# Substitution trials on a two-helix minibinder for a YbjN domain-containing protein

The target is a YbjN domain-containing protein.

Target sequence: MAMVGLFWITETSVYVGAEPEGYGRSVRLTADGVEALGTDQRGSWAWVDVRALGVHCAPVRSGSRWMVGAAVSTVLDAALGGGEVPPVFEVHVEDEDGTTELDTYSAALHGYATFEYDLSVMLLQRFVTGIANVSVLLDWGRAHAVEGTPGREAREALLRQWMEA

Starting binder, the first parent sequence: QTLEEVDEDFVDKLDRLLQSLEVSLREIREAARRAGGGERTREEAERLEAEARRKLLEDAARALREYREREAAVLAALQ

The predicted pose of the binder on its target:
């Protein structure tokens, strides 16, 4: 699996935020649309029916020096068995009937990088308009997800590349 | 190389180590569910989770040492 921006990419699947743990809440993207997963947030939208996708309250890091200390603290907590519940953020799906608020968990415990967050939000809008296609991310995942998360420059390049697909 | 770039690379490395732990814990828990809920299964899962957390600490310690070396080099160049 690999994290590129807001997208968690496995060999078979693409999620916004973390993939589901058991029956937990998550948001899956497919070639056909958006799927809400979780015992109490089931739903499905075809891309043609989605008018907008919004991301709200995602944790975004500023890249400041104090962020180094925060990251070390997060790792120490995790190593000591502080299996922290990741921060929750929302994906808002707008269709002709209104807006549905979906929960997902951050895959970045101390926040997403700002440039990746910004590019990811732009890419989501391009899935909605059809300019970009989730199948490109699915194809990438099938070929490369087993290699793990690419470095920062490679992730930026991927997000920019996917926006043009 | 700037101090901001060194800091961001380190934070990114720690993020990737945390992702590795999350994946390991998920796999351990899923395997335990498939095996059923016996006491032996729970004990094995706890052992494997503890091992995964120890690996995180070891890898983070190595990353921190590398970060301190790069930080020191940048700070020395600023003098």
């Amino acid at each position: 699996m690999a994290m590129v921006g807001l997208f968690w990419i496995t060999e078979t699947s693409v999620y916004v935020g973390a993939e589901p743990e058991g029956y937990g809440r998550s948001v899956r993207l497919t070639a056909d649309g958006v799927e809400a997963l979780g015992t109490d947030q089931r739903g499905s939208w075809a891309w043609v029916d989605v008018r907008a996708l919004g991301v709200h309250c995602a944790p975004v890091r500023s890249g400041s020096r104090w962020m180094v200390g925060a990251a070390v603290s997060t790792v120490l907590d995790a190593a000591l068995g502080g299996g922290e519940v990741p921060p929750v953020f929302e994906v808002h799906v707008e269709d002709e009937d209104g807006t549905t608020e979906l929960d997902t968990y951050s895959a970045a415990l101390h926040g997403y990088a700002t440039f990746e967050y910004d590019l990811s939000v732009m890419l989501l809008q391009r899935f909605v308009t059809g300019i970009a296609n989730v199948s490109v991310l699915l194809d990438w995942g099938r070929a490369h997800a087993v290699e793990g998360t690419p470095g920062r420059e490679a992730r930026e390049a991927l997000l920019r590349q996917w926006m043009e697909a | 190389q700037t101090l901001e770039e060194v800091d961001e690379d380190f934070v990114d490395k720690l993020d990737r180590l945390l992702q590795s732990l999350e994946v390991s814990l998920r796999e351990i828990r899923e395997a335990a569910r498939r095996a059923g809920g016996g006491e032996r299964t729970r004990e094995e899962a706890e052992r494997l989770e503890a091992e995964a957390r120890r690996k995180l600490l070891e890898d983070a310690a190595r990353a921190l040492r590398e970060y301190r070396e790069r930080e020191a080099a940048v700070l020395a160049a600023l003098q």

Every structure, ranking and binding effect described here is a computational prediction, not a laboratory measurement.

**Trial 1.** What happens when the binder takes Val11 to Trp, Arg29 to Tyr and Leu57 to Ser together? In helix 1, Val11 packs against target Arg61, Val68 and Ala71, while Arg29 has no steady target contact. In helix 2, Leu57 rests on target Ala79.

Result: The triple substitution ranks far lower than the parent sequence, which is kept. The model finds no placement it trusts, so new contacts cannot be read. Trp is much bulkier than Val and may not fit at position 11, but the trial cannot separate the three changes.

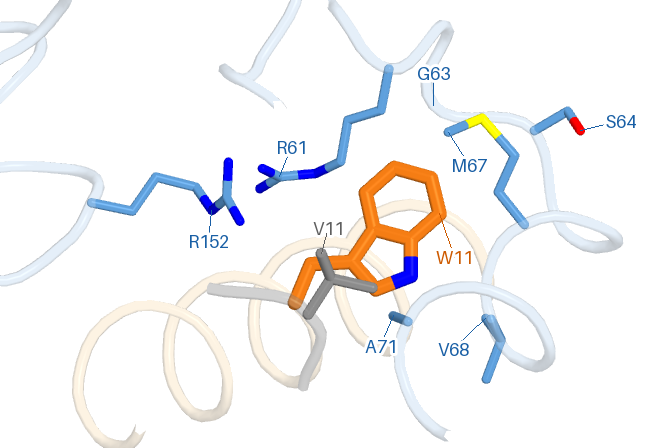
Val11 to Trp near target Arg61, Val68 and Ala71, with the old side chain gray, the new one orange and the target's residues blue. Here and below, any dashes link polar atoms that lie close in one sampled model; only those that persist from model to model count as bonds in the text.

**Trial 2.** Does the length of an acidic side chain matter at binder position 8? The substitution is Glu8 to Asp, in helix 1, where Glu8 forms a salt bridge with target Arg61.

Result: The shorter acid ranks far higher and becomes the new parent sequence. Asp8 pairs with both Arg61 and Arg152 of the target, and its backbone also hydrogen-bonds to Arg152. Binder Asp15 gives up its own salt bridge with Arg61. The likely gain is one negative charge serving two positive partners.

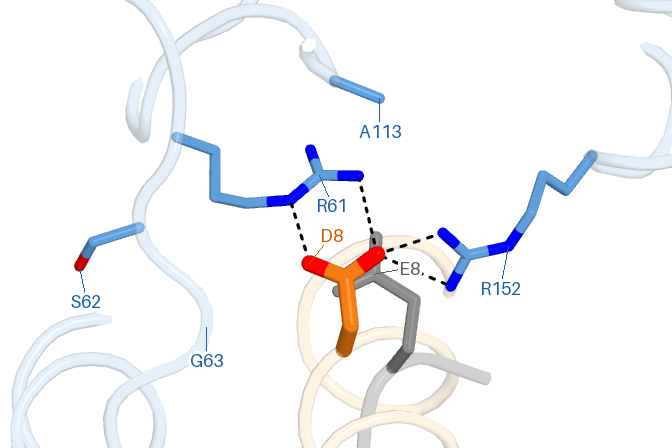
Glu8 to Asp, with target Arg61 and Arg152 among the residues drawn.

**Trial 3.** Can a smaller hydrophobic residue stand in for Leu56? The substitution is Leu56 to Val, in helix 2, where Leu56 packs on target Val75, Ala78 and Ala79.

Result: This one ranks worse, and the parent sequence stands. Val56 makes only marginal contact with target Val75, though binder Leu21 picks up Ala78 and Asp15 regains its salt bridge with Arg61. The shorter side chain probably fills the space less well.

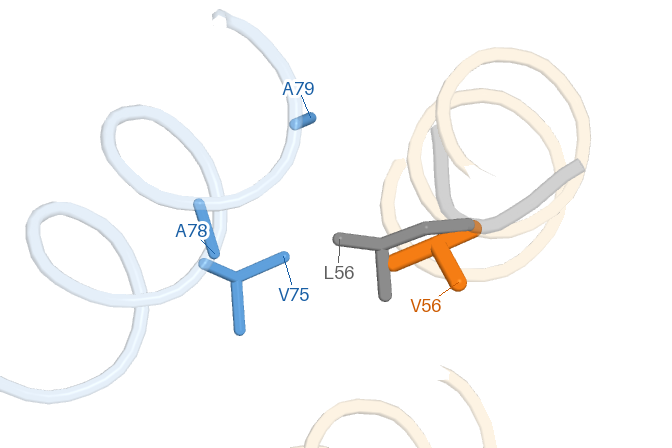
Leu56 to Val beside target Val75, Ala78 and Ala79.

**Trial 4.** What does an aromatic ring do at binder position 19? The substitution is Gln19 to Tyr, in helix 1, where Gln19 packs on target Trp8 and hydrogen-bonds to target Thr149.

Result: Tyr19 is predicted to impair binding, so the parent sequence is retained. It still packs on Trp8 but no longer bonds to Thr149. Binder Asp15 and Arg26 gain contacts with target Leu109 and Glu21, without rescuing the ranking. The missing polar contact is a plausible cause.

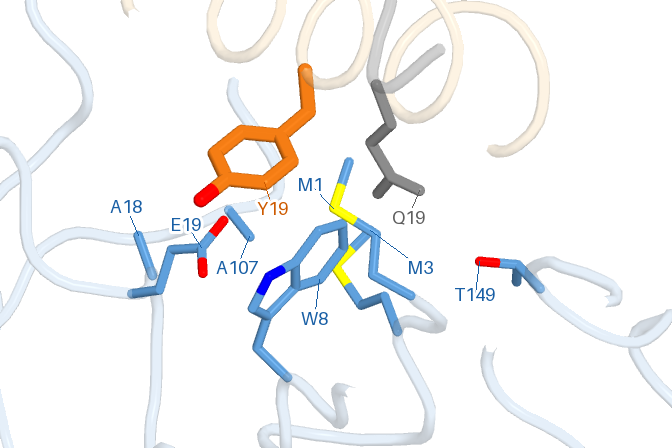
Gln19 to Tyr, with target Trp8 and Thr149 among the residues drawn.

**Trial 5.** How much does the size of the hydrophobic residue at position 14 matter? The substitution is Leu14 to Val, in helix 1, where Leu14 packs on target Ala71, Val72 and Val75.

Result: The ranking is essentially unchanged, and the parent sequence stays. Val14 touches only Ala71, while binder Ala60 moves onto target Val75. Several neighboring contacts are also lost, so the contacts alone do not explain why the change costs so little.

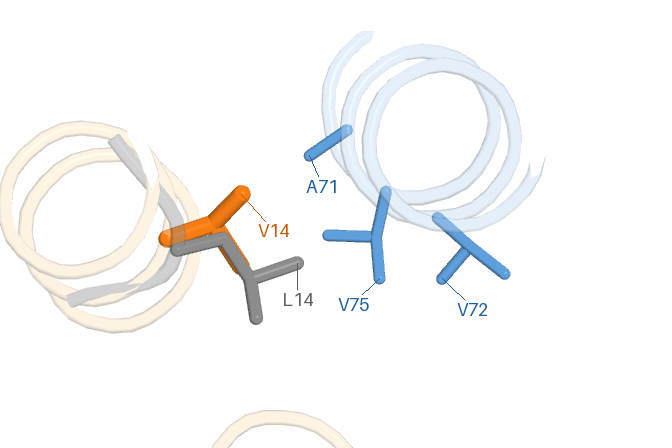
Leu14 to Val beside target Ala71, Val72 and Val75.

**Trial 6.** What follows from changing Leu18 to Tyr, Arg53 to Leu and Leu56 to Ala at once? Helix 1 residue Leu18 packs on target Thr74 and Val75. In helix 2, Arg53 hydrogen-bonds to the backbone of target Ala78 and packs on Ala79 and Gly81, and Leu56 covers Val75, Ala78 and Ala79.

Result: The combination ranks far worse and is dropped. Tyr18 turns to target Ala78 and Leu109, Leu53 keeps only Ala79, and Ala56 has no steady target contact. Lost hydrophobic packing around position 56 may contribute, but the three effects are not separated.

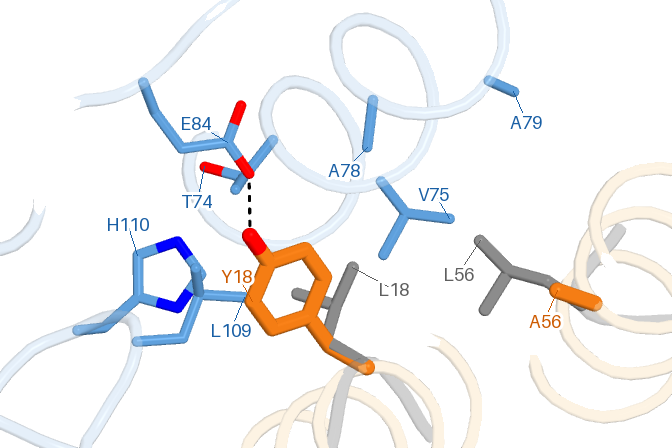
Leu18 to Tyr and Leu56 to Ala, with target Thr74, Val75, Ala78 and Ala79 among the residues drawn.

**Trial 7.** Can a large aromatic residue replace the acid at position 15? The substitution is Asp15 to Trp, in helix 1, where Asp15 hydrogen-bonds to target His110 and packs against it.

Result: Trp15 is predicted to impair binding strongly, leaving the parent sequence in place. The ring packs on target Ala108 and His110, but the hydrogen bond disappears and binder Val11 loses its contact with His110. Extra surface seems a poor trade for the small, charged side chain.

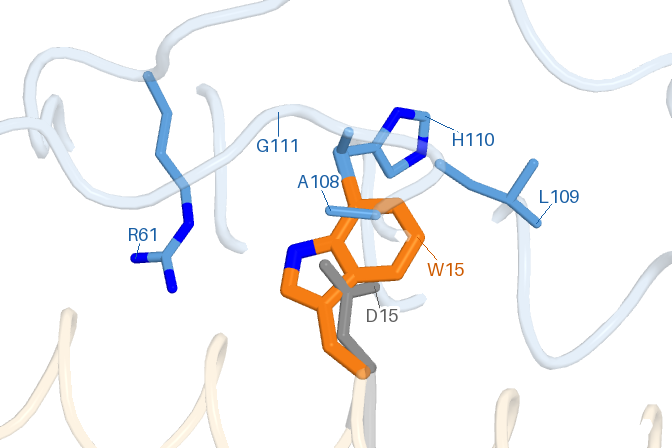
Asp15 to Trp, with target Ala108 and His110 among the residues drawn.

**Trial 8.** How does the binder respond to Glu4 to Ile, Arg53 to Ala and Tyr67 to Pro? Glu4, in helix 1, packs on target Gly63. In helix 2, Arg53 hydrogen-bonds to the backbone of target Ala78 and packs on Ala79 and Gly81, while Tyr67 hydrogen-bonds to Arg65 and packs on Val68.

Result: The trio ranks far lower, and the parent sequence is unchanged. No trustworthy placement emerges, so the fate of each contact is unknown. Proline tends to disrupt helices, which makes position 67 one suspect, though not a proven one.

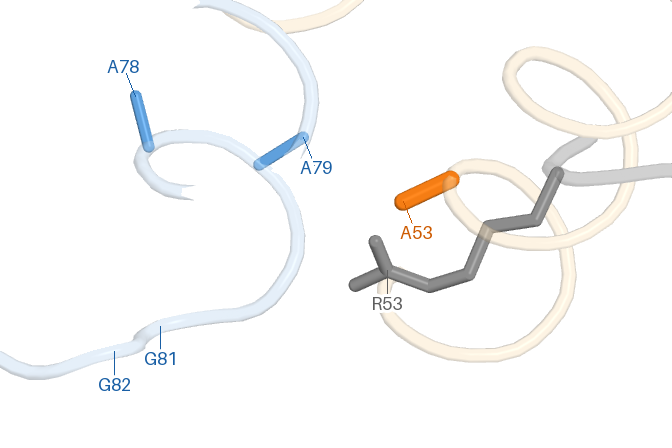
Arg53 to Ala near target Ala78, Ala79 and Gly81.

**Trial 9.** What if Glu4 becomes Tyr, Asp7 becomes Glu and Phe10 becomes Leu? All three lie in helix 1. Glu4 packs on target Gly63, Asp7 pairs with Arg65 and also packs on Val68, and Phe10 packs on Val68 and Val72.

Result: The set ranks far worse, so the parent sequence remains. The binder shifts on the target: Tyr4 finds no steady contact, Glu7 keeps Val68 but not the salt bridge, and Leu10 only grazes Val68. Binder Asp8 also loses its salt bridge with Arg61. Losing the aromatic ring at position 10 may matter, but no single change can be blamed.

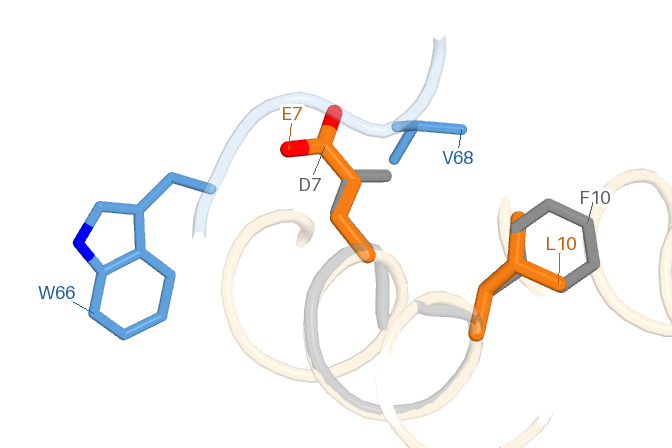
Asp7 to Glu and Phe10 to Leu near target Trp66 and Val68, with the old binder laid onto the new pose.

**Trial 10.** Would an acid near the start of helix 1 suit target Arg65? The substitution is Leu3 to Asp, replacing a side chain that packs on that arginine.

Result: Despite the opposite charges, Asp3 ranks far lower, and the parent sequence holds. It makes no steady target contact, and binder Asp7 no longer packs on Arg65. The likely loss is Leu3's hydrophobic packing, which the shorter, charged side chain does not replace.

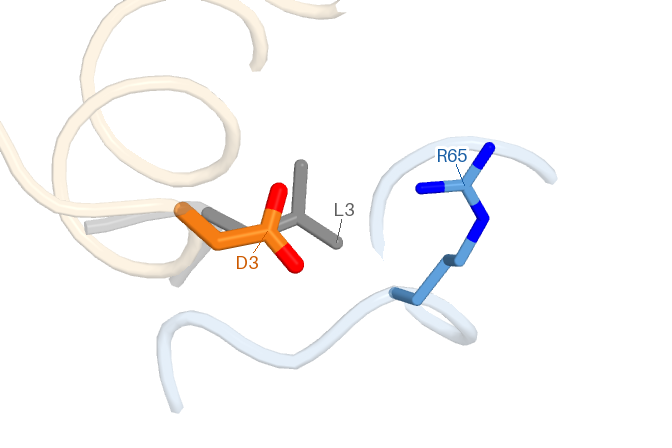
Leu3 to Asp beside target Arg65.

**Trial 11.** Does a residue without a steady target contact still influence the ranking? The substitution is Arg68 to Leu, in helix 2, and Arg68 is such a residue.

Result: The two versions rank about level, and the parent sequence is kept. Leu68 makes no steady contact either. Elsewhere, binder Tyr67 loses its hydrogen bond to target Arg65 and Val23 gains packing on Trp8. A position this detached from the target probably has little direct say.

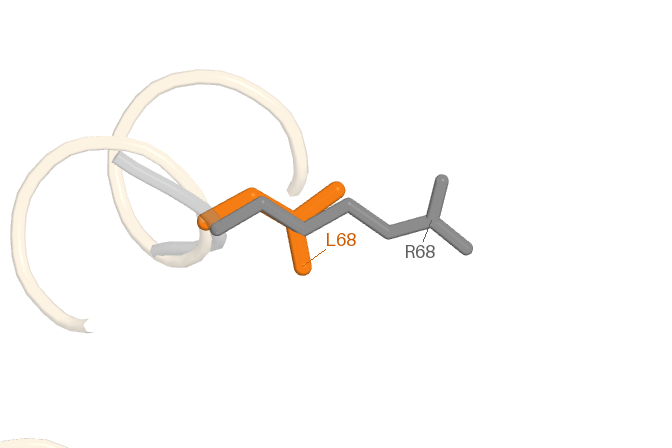
Arg68 to Leu, with no target residue close enough to be drawn.

**Trial 12.** What do Asp8 to Gln, Asp9 to Ile and Leu57 to Pro do together? In helix 1, Asp8 pairs with target Arg61 and Arg152, and Asp9 pairs with Arg152. In helix 2, Leu57 packs on target Ala79.

Result: Binding is predicted to be much impaired, and the parent sequence stays. Gln8 has only loose contact around Arg61, Ser62 and Gly63, and Ile9 has no steady contact, whereas Pro57 still touches Ala79. Removing two negative charges that face arginines is a likely contributor, though Pro57 cannot be ruled out.

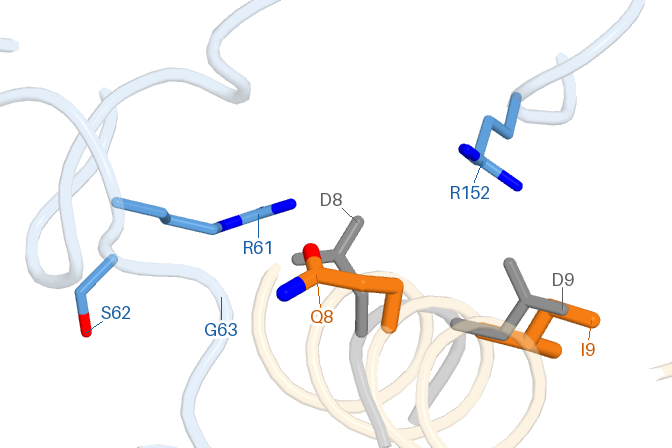
Asp8 to Gln and Asp9 to Ile near target Arg61, Ser62, Gly63 and Arg152.

**Trial 13.** How does the binder fare with Glu4 to Pro, Asp7 to Tyr and Val74 to Ala? In helix 1, Glu4 packs on target Gly63, and Asp7 packs on Arg65 and Val68 and forms a salt bridge with Arg65. Val74, in helix 2, has no steady target contact.

Result: The trio ranks better and becomes the new parent sequence. Pro4 still packs on Gly63, Ala74 remains without contact, and Tyr7 spreads over Gly63, Ser64, Arg65 and Val68. The broad aromatic side chain may more than repay the lost salt bridge, but the trial does not isolate it.

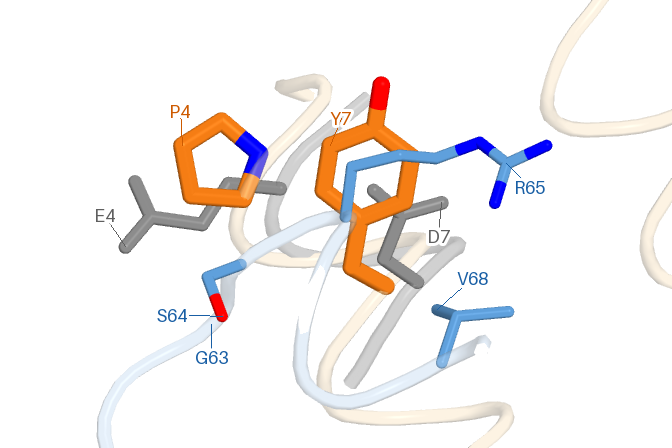
Asp7 to Tyr and Glu4 to Pro near target Gly63, Ser64, Arg65 and Val68.

**Trial 14.** What changes with Tyr7 to Val, Val23 to Ile and Glu71 to Arg? In helix 1, Tyr7 packs on target Gly63, Ser64, Arg65 and Val68, and Val23 packs on Met1 and Trp8. Glu71, in helix 2, pairs with Arg65.

Result: The combination ranks far lower, so the parent sequence survives. Val7 keeps only Gly63 and Val68, Ile23 loses Trp8, and Arg71 sits close to Arg65. Like charges repel, which probably hurts at position 71, but the other two changes may share the cost.

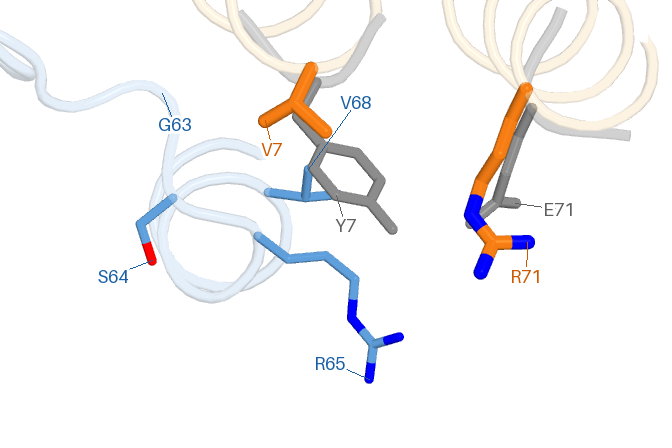
Tyr7 to Val and Glu71 to Arg near target Gly63, Ser64, Arg65 and Val68.

**Trial 15.** What is the effect of Pro4 to Glu, Tyr7 to Pro and Lys55 to Glu? Pro4 packs on target Gly63, and Tyr7 covers Gly63, Ser64, Arg65 and Val68, both from helix 1. Lys55, in helix 2, has no steady target contact.

Result: This set ranks far worse, and the parent sequence remains. The binder shifts, Glu4 has only weak contact near Arg65, and neither Pro7 nor Glu55 touches the target steadily. Losing the Tyr7 ring is a reasonable suspect, though the three changes stay entangled.

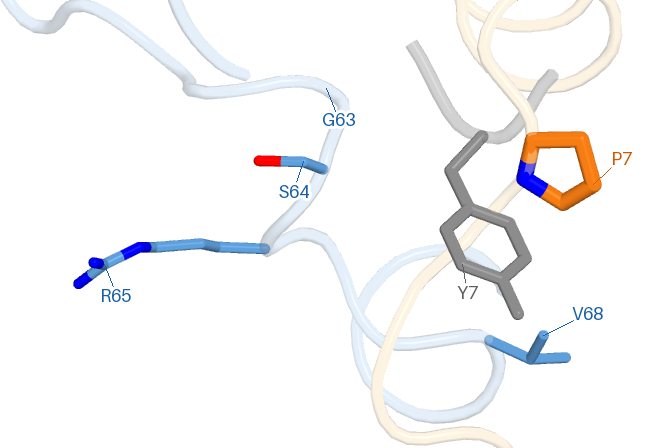
Tyr7 to Pro near target Gly63, Ser64, Arg65 and Val68.

**Trial 16.** Does the hydroxyl group of Tyr67 matter? The substitution is Tyr67 to Phe, in helix 2, where Tyr67 now packs on target Val68 without a hydrogen bond to Arg65.

Result: Phe67 ranks about the same, and the parent sequence is not replaced. It keeps the packing on Val68, although the backbone of binder Asp8 loses its hydrogen bond to Arg152. The ring is retained and the hydroxyl had no steady target contact to lose, which fits the small effect.

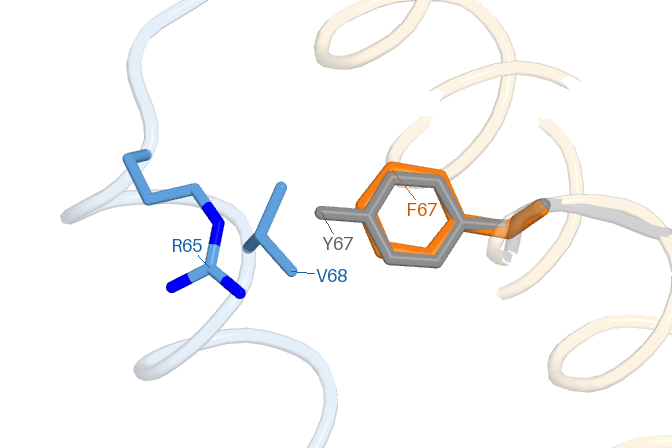
Tyr67 to Phe near target Arg65 and Val68.

The best design overall is therefore the parent sequence set in trial 13, which carries Asp8, Pro4, Tyr7 and Ala74 and ranks far higher than the starting binder.

Final sequence: QTLPEVYDDFVDKLDRLLQSLEVSLREIREAARRAGGGERTREEAERLEAEARRKLLEDAARALREYREREAAALAALQ

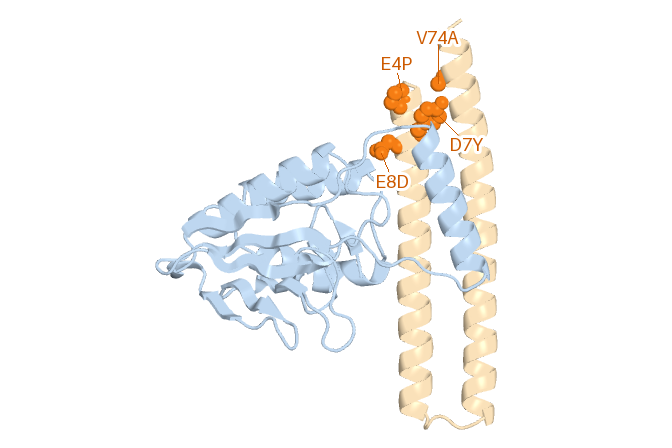
The whole final complex, with the target pale blue, the binder pale orange and the side chains that differ from the start shown as orange spheres.

What does this target want from a binder? The predictions favor acids on helix 1 facing the target's arginines. Asp8 is the clearest case, since it outranks Glu when changed alone; Asp9 and Asp12 also pair with arginines, but neither is tested alone. Asp15 should stay small and polar beside His110, and Gln19 is preferred to Tyr near Trp8 and Thr149.

The predictions also favor hydrophobic packing from Leu3 and a full-sized Leu56, while position 14 accepts either Leu or Val. Phe10 and Tyr7 appear to suit the surface around Val68, though their evidence comes from combined changes. An aromatic ring at position 67 works with or without its hydroxyl.

Best avoided are an acid at position 3 and Trp at position 15. More tentatively, so are a positive charge at position 71, near Arg65, and proline at positions 7, 57 or 67; Pro4, at the start of helix 1, belongs to the best design.